Designing a minibinder against a DUF2642 domain protein

The target is a DUF2642 domain-containing protein from Domibacillus.

Target sequence: MSSSSQDDQNIEHQEKRCDCCCIPGLESELKKLESQVISVITKSDIEFTGRLIRVDSYILVLKDIDEPTPTFIYISLCEISAFIFITPLNS

Starting minibinder sequence: QRLYKIPFELGDLRVPVFSIAENEEEYLELKRLLGEFAGSPISDTRALKRIIRRFLRRRRRRRR

The two are predicted to dock like this:
Amino acid sequence: MSSSSQDDQNIEHQEKRCDCCCIPGLESELKKLESQVISVITKSDIEFTGRLIRVDSYILVLKDIDEPTPTFIYISLCEISAFIFITPLNS
Amino acid sequence: QRLYKIPFELGDLRVPVFSIAENEEEYLELKRLLGEFAGSPISDTRALKRIIRRFLRRRRRRRR
């Protein structure tokens, strides 16, 4: 019976508080859609549509494609309830 | 909670819907609703989004 664990002290004070941020596969699926136009529906029942500029482990950034000025929308991954990607079948 | 992907087609568009749901039952419920919507002549993606939002609002009320 050996119980030497490691000396890497670590900072395991990251509580499991982020239920939404711990959804397996969410970040990786969103990253597959970078540069594409998607719609995101939040837990507060708000819909945003735009080109997906960037995704990291906490947020995504959309660029509104219908406005003449650059408009960027930041959405927490924890606030996402659904998202949708649209592409033509024959393209 | 888990991420579910529902393949979906609307006219000549491919529209995969991704939903975060607590269990498979919620996923199957949305998949069934989308299947009913696919049988209608609705070709506007705005209508699709409204149906999804209505489903999500009902789901949220049930979780209270």

All structures and binding outcomes described here are computed predictions, not measurements.

Round 1 makes the mutations Q1->P/V15->A in the starting binder, and predicted binding is improved. At the binder's N-terminus, Q1 only grazes target I23, P24 and K43, whereas proline packs against I23, a nonpolar partner suited to its ring. In the binder's second strand, V15 packs on target I86, while the smaller alanine lightly touches I84, F85 and I86. The gain could come from either position. Both mutations are kept, and this design becomes the reference, the best so far, on which new mutations are made and against which they are judged.

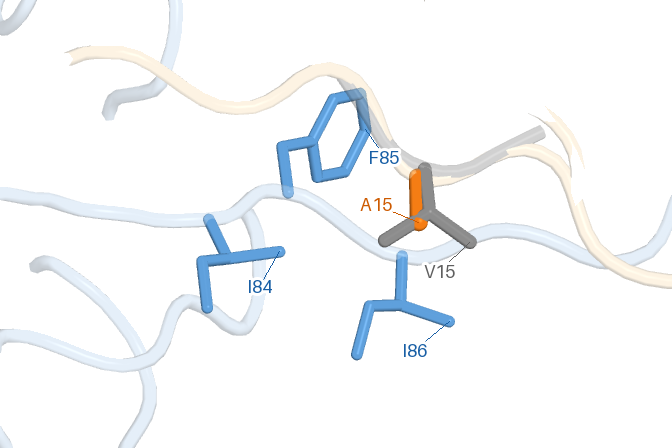
V15->A beside target I84, F85 and I86, with the old side chain in gray, the new one in orange and target residues in blue. In every panel, a dashed line is a polar contact in that particular model; the text follows the consensus of the predictions, so the two can differ.

In round 2, F18->L/I52->Q gives a far poorer predicted binder. In the reference, F18 in the second strand makes a backbone hydrogen bond with target F83 and packs against it, while I52 in the binder's second helix rests on target I41 and I84. The variant cannot be placed on the target with confidence, so its contacts are unknown. Removing an aromatic ring and putting a polar amide on a hydrophobic patch are both plausible causes, and neither is kept.

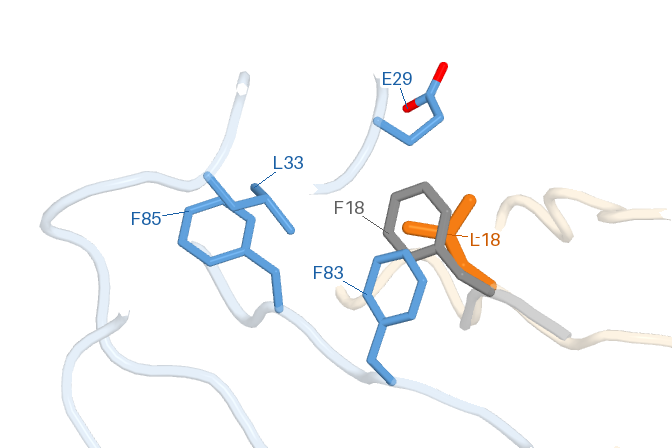
F18->L with target E29, L33, F83 and F85.

Round 3 tries L48->V/R57->Y, both in the second helix, and predicted binding is greatly reduced. Binder L48 just reaches target I84, and the shorter valine makes no consistent contact. Binder R57 forms a salt bridge with target D45; tyrosine still lies against D45 but has no positive charge to offer it. The lost charge pair is a likely cost, although valine, which favors helices less than leucine, may contribute. The reference stands.

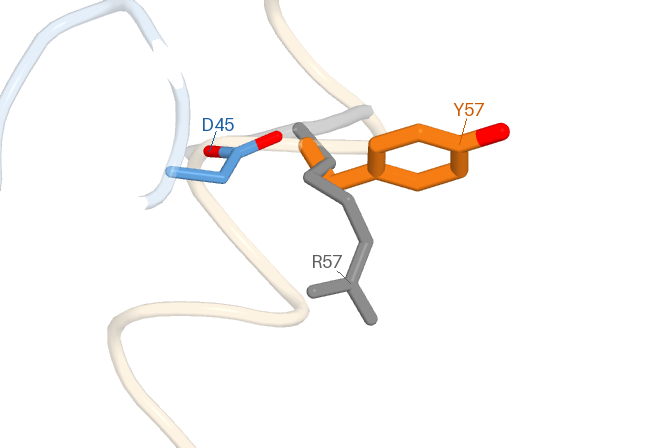
R57->Y next to target D45.

With R14->W/T45->Y in round 4, predicted binding is much reduced. Tryptophan in the second strand preserves R14's backbone hydrogen bond with target T87 and its packing on L89, and adds packing on T87. Tyrosine in the second helix sits on target I86, as the threonine does. Nearby, binder K49 loses its hydrogen bond to target S39 and gains contact with I84. The two bulky rings may disturb the fit, but these modest shifts do not explain so large a drop. Both are discarded.

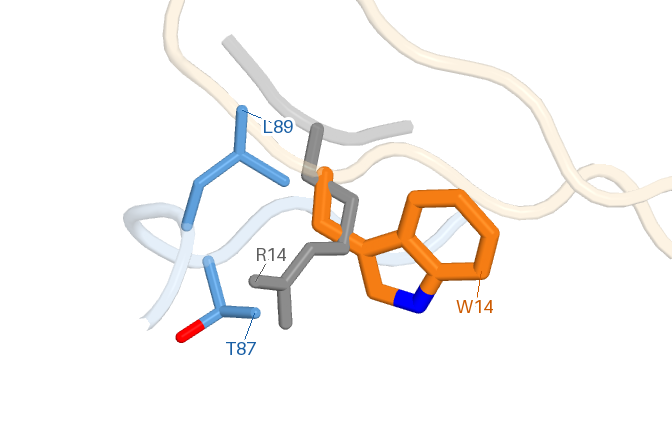
R14->W with target T87 and L89.

Round 5 introduces P1->L/R2->Y, and the result is a poorer predicted binder. Leucine packs on target I23 just as proline does, and tyrosine, in the binder's first strand, brushes I23 as lightly as arginine. The contacts offer no explanation for the decline, and the reference retains P1 and R2.

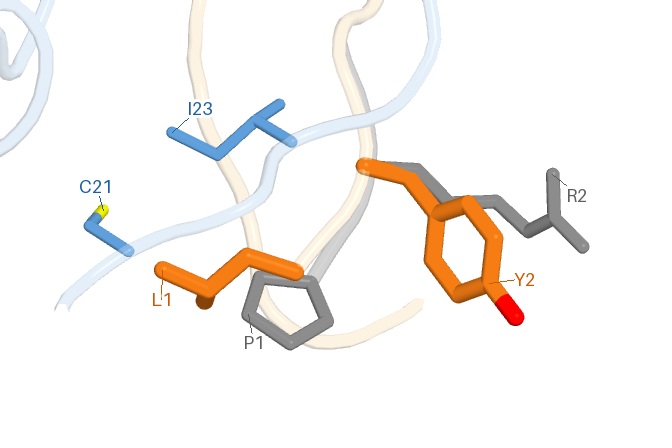
P1->L/R2->Y near target C21 and I23.

The mutations of round 6, P16->D/L56->R, reduce predicted binding. Aspartate in the second strand keeps P16's backbone hydrogen bond with target F85 but loses the packing against it. In the second helix, L56 packs on target I41 and S81, whereas arginine only hydrogen bonds to S81. Binder V17 gains contact with target I84, but binder R14 stops packing on target L89 and binder R53 loses its salt bridge to target D45. Each mutation puts a charge where a nonpolar side chain was packing, which probably accounts for the loss. Neither is carried forward.

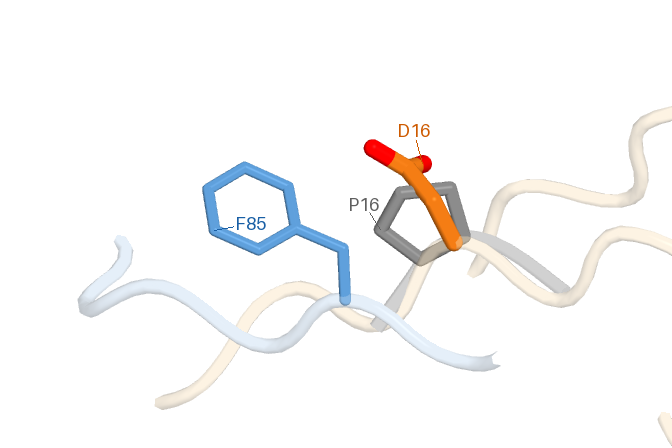
P16->D beside target F85.

Round 7 pairs R2->Q/A15->G and yields a much poorer predicted binder. Binder position 2 still barely meets target I23. Glycine at 15 gives up alanine's light contacts with target I84 and I86, grazing only F85. Binder E9 also leaves target L89, although binder F18 and L48 gain packing on target E29 and I86, respectively. Glycine's flexibility may loosen the strand that pairs with the target. However, both variants that replace R2 have lower predicted binding, so glycine cannot take all the blame. The reference is unchanged.

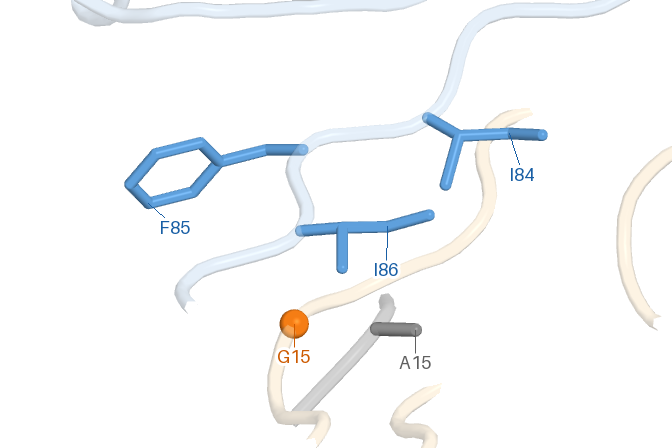
A15->G with target I84, F85 and I86.

In round 8, E9->L/L13->A leaves predicted binding reduced. E9, in the first strand, packs on target L89, a contact that leucine fails to hold despite being more hydrophobic. L13, in the second strand, packs on target I86, while alanine only skims I86 and T87. Binder D12 also loses its backbone hydrogen bond with target L89, and binder R14 its packing there. This end of the strand pairing appears to fray, and the mutations are dropped.

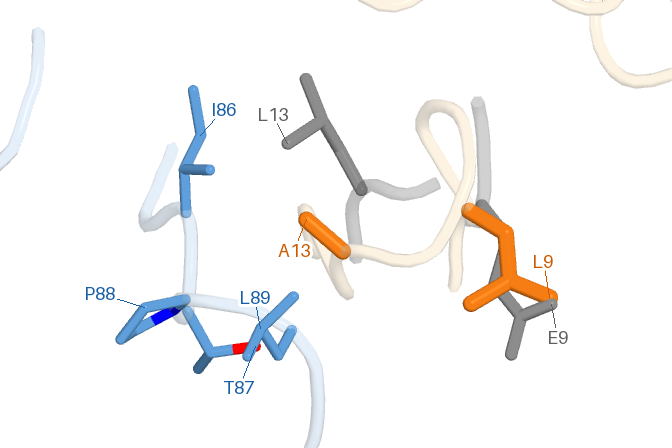
E9->L/L13->A with target I86, T87, P88 and L89.

Round 9 tests D12->K/P16->W, and predicted binding is essentially unchanged. Position 12, in the loop before the second strand, bonds to target L89 through its backbone, and that bond survives the charge reversal. Tryptophan keeps both the backbone bond and the packing with target F85. Binder F18 gains contact with target L33, while binder L56 loses contact with target S81. A large ring seems to be tolerated at 16, but with no net gain the reference stays.

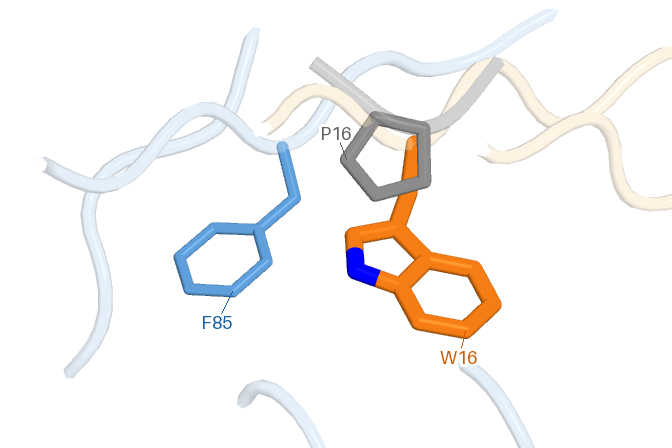
P16->W against target F85.

For L3->F/R60->A, in round 10, predicted binding is reduced. Phenylalanine in the first strand packs on the same target residues as L3, namely L26, E29 and F83. R60, in the second helix, lies against target K43 and hydrogen bonds to its backbone, which alanine is too short to reach. Binder K49 also loses packing on target S39. The missing arginine is the more visible cause, though the larger ring at 3 could also fit less well. Neither mutation is retained.

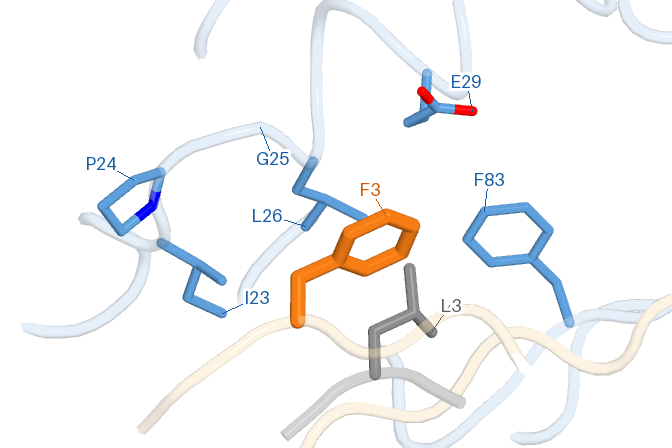
L3->F among target I23, P24, G25, L26, E29 and F83.

Round 11 combines L3->R/R53->M, producing a far poorer predicted binder. The model finds no reliable arrangement for the complex, so only the old contacts offer clues. Arginine brings a charge to the place where L3 meets the hydrophobic target residues L26 and F83. Methionine might mimic the packing of R53, in the second helix, on target I41, but it cannot reproduce the salt bridge to target D45 or the hydrogen bond to that residue's backbone. Either change could be responsible, and both are set aside.

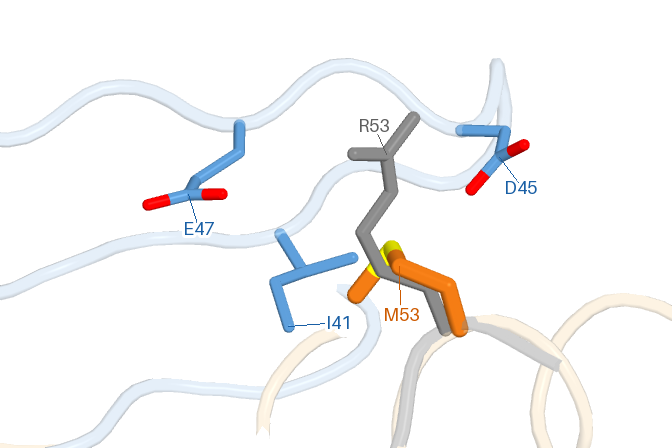
R53->M with target I41, D45 and E47, the variant laid onto the earlier design's pose.

When round 12 makes D12->V/L48->W, predicted binding is sharply reduced. Valine preserves the loop's backbone bond with target L89. Tryptophan loses L48's slight contact with target I84, and binder I52, one helical turn away, comes off both I41 and I84, although binder V17 gains contact with I84. The large ring may keep the helix from seating properly. Both a smaller and a larger residue at 48 accompany large predicted losses, suggesting that leucine's shape matters despite its scant target contact. The reference is kept.

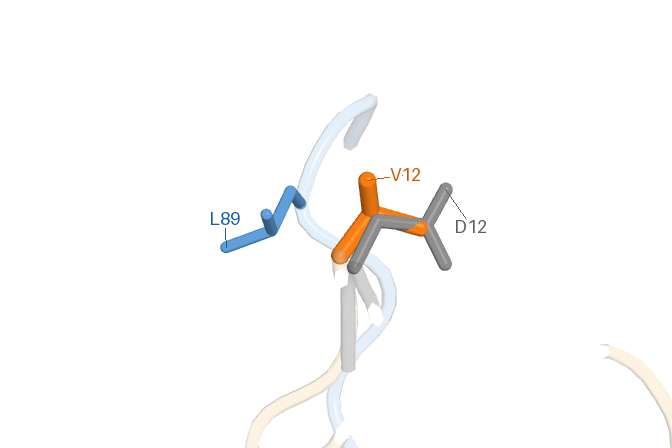
D12->V next to target L89.

Round 13 applies F18->D/R60->Q, and this is a much poorer predicted binder. Its position on the target is too uncertain for contacts to be read. Aspartate puts a negative charge where binder F18 packs on target F83, and glutamine shortens the side chain that reaches target K43. Both replacements of F18 come with an uncertain complex, which points to the aromatic ring, although each has a second mutation alongside it. These changes go no further.

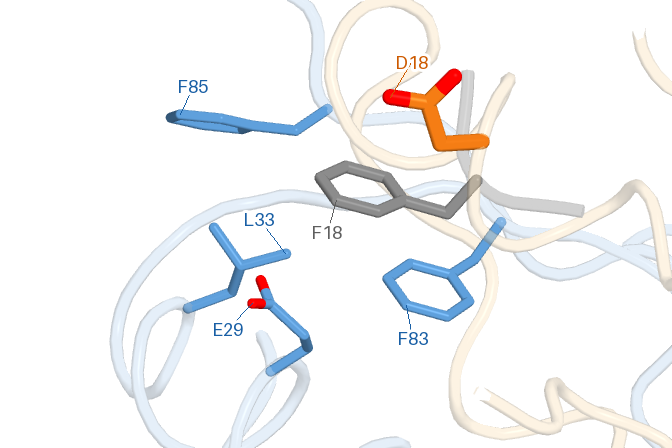
F18->D with target E29, L33, F83 and F85, the variant laid onto the earlier design's pose.

In round 14, D12->P/P16->F gives a better predicted binder. Proline keeps the backbone bond with target L89 and may stiffen the loop. Phenylalanine keeps the backbone bond and packing with target F85, now ring against ring. Binder F18 gains contact with target L33, and binder K49 loses packing on target S39. Removing proline from a strand could help, but tryptophan at 16 also comes with the L33 contact and brings no net gain in round 9. The benefit may therefore depend on phenylalanine's size, on P12, or on both. This design becomes the reference.

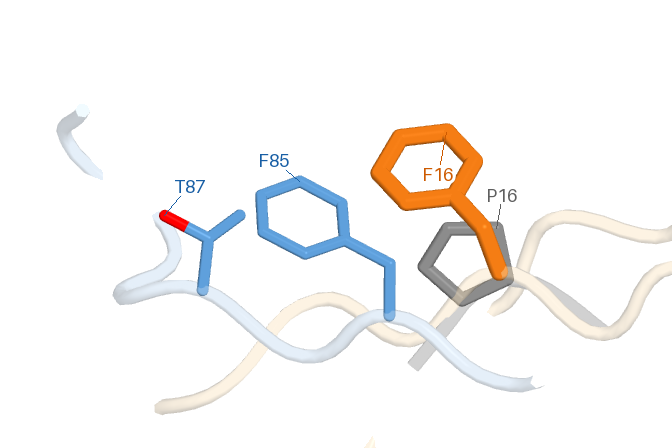
P16->F with target F85 and T87.

Round 15 makes S19->A/K49->R, and predicted binding is reduced. Alanine in the second strand touches target S81 and A82 as lightly as serine does. Arginine in the second helix retains K49's hydrogen bond to target S39 and its salt bridge with E47, and adds packing on I84. Binder I20, next to the new alanine, loses contact with target L26. That loss may matter, since the contacts at the mutated positions give no clear reason for the decline. Neither mutation is adopted.

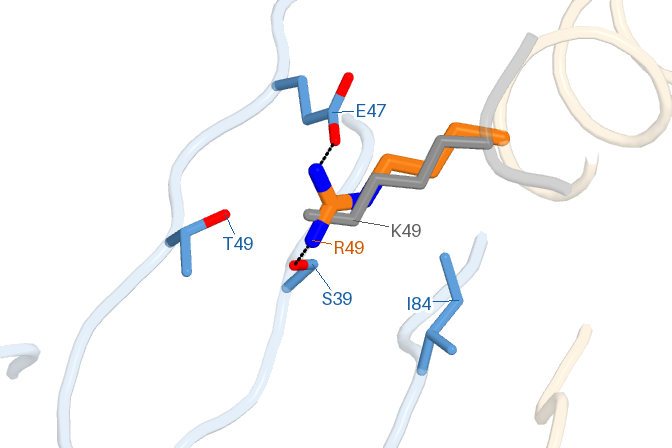
K49->R with target S39, E47, T49 and I84.

With K49->R/I52->V in round 16, predicted binding is about unchanged. Arginine again pairs with target E47 and packs on I84, but here lies against S39 without a hydrogen bond. Valine keeps I52's packing on target I41 and I84. Binder L48 gains contact with target I86, while binder R60 loses its bond to the backbone of target K43. Preserving charge at 49 and hydrophobic character at 52 seems sufficient, and hints that S19->A contributes to the loss in round 15. The reference stays.

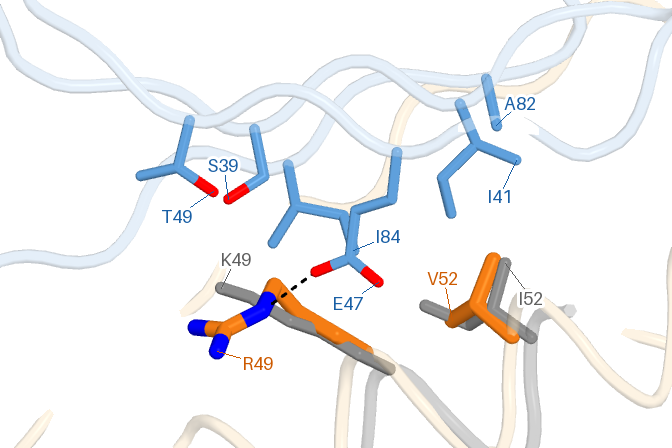
K49->R/I52->V with target S39, I41, E47, T49, A82 and I84.

The best design overall is that of round 14, carrying Q1->P/D12->P/V15->A/P16->F. It is a far better predicted binder than the starting design, and its interface is modelled with confidence.

Final minibinder sequence: PRLYKIPFELGPLRAFVFSIAENEEEYLELKRLLGEFAGSPISDTRALKRIIRRFLRRRRRRRR

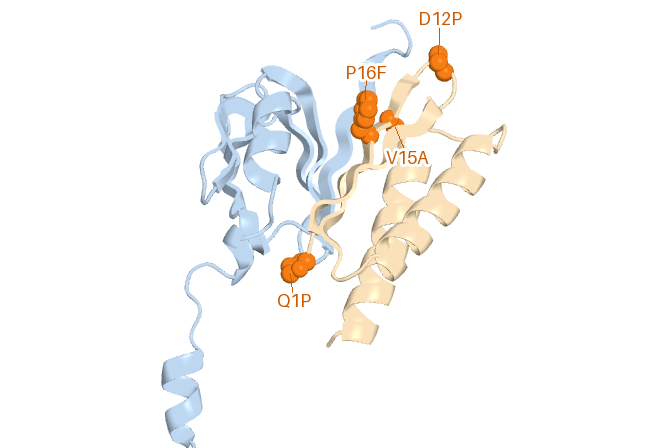
The whole final complex, with the target in pale blue, the binder in pale orange and side chains that differ from the start as orange spheres.

The predictions favor a binder that pairs its backbone with the target's C-terminal strand, with binder P12, R14, F16, F18 and I20 bonding to target L89, T87, F85, F83 and S81, respectively. Hydrophobic side chains should cover this pairing: phenylalanines at binder 16 and 18 against target F85 and F83, L13 against target I86, and L3 and I20 around target L26. The favored design also has prolines at 1 and 12 and alanine at 15.

On the binder's helix, the predictions favor aliphatic residues at 52 and 56 over target I41, with isoleucine or valine at 52 also covering I84, and leucine at 48. Beside these belong long, positive side chains: lysine or arginine at 49 for target E47, R53 and R57 for target D45, and R60 for the backbone of target K43.

Because the mutations come in pairs, individual effects remain inferences. With that caution, the predictions argue against polar or charged residues at binder 3, 16, 18, 52 and 56, glycine at 15, shrinking L13 or F18, replacing the helix arginines, and bulky rings at 14, 45 or 48.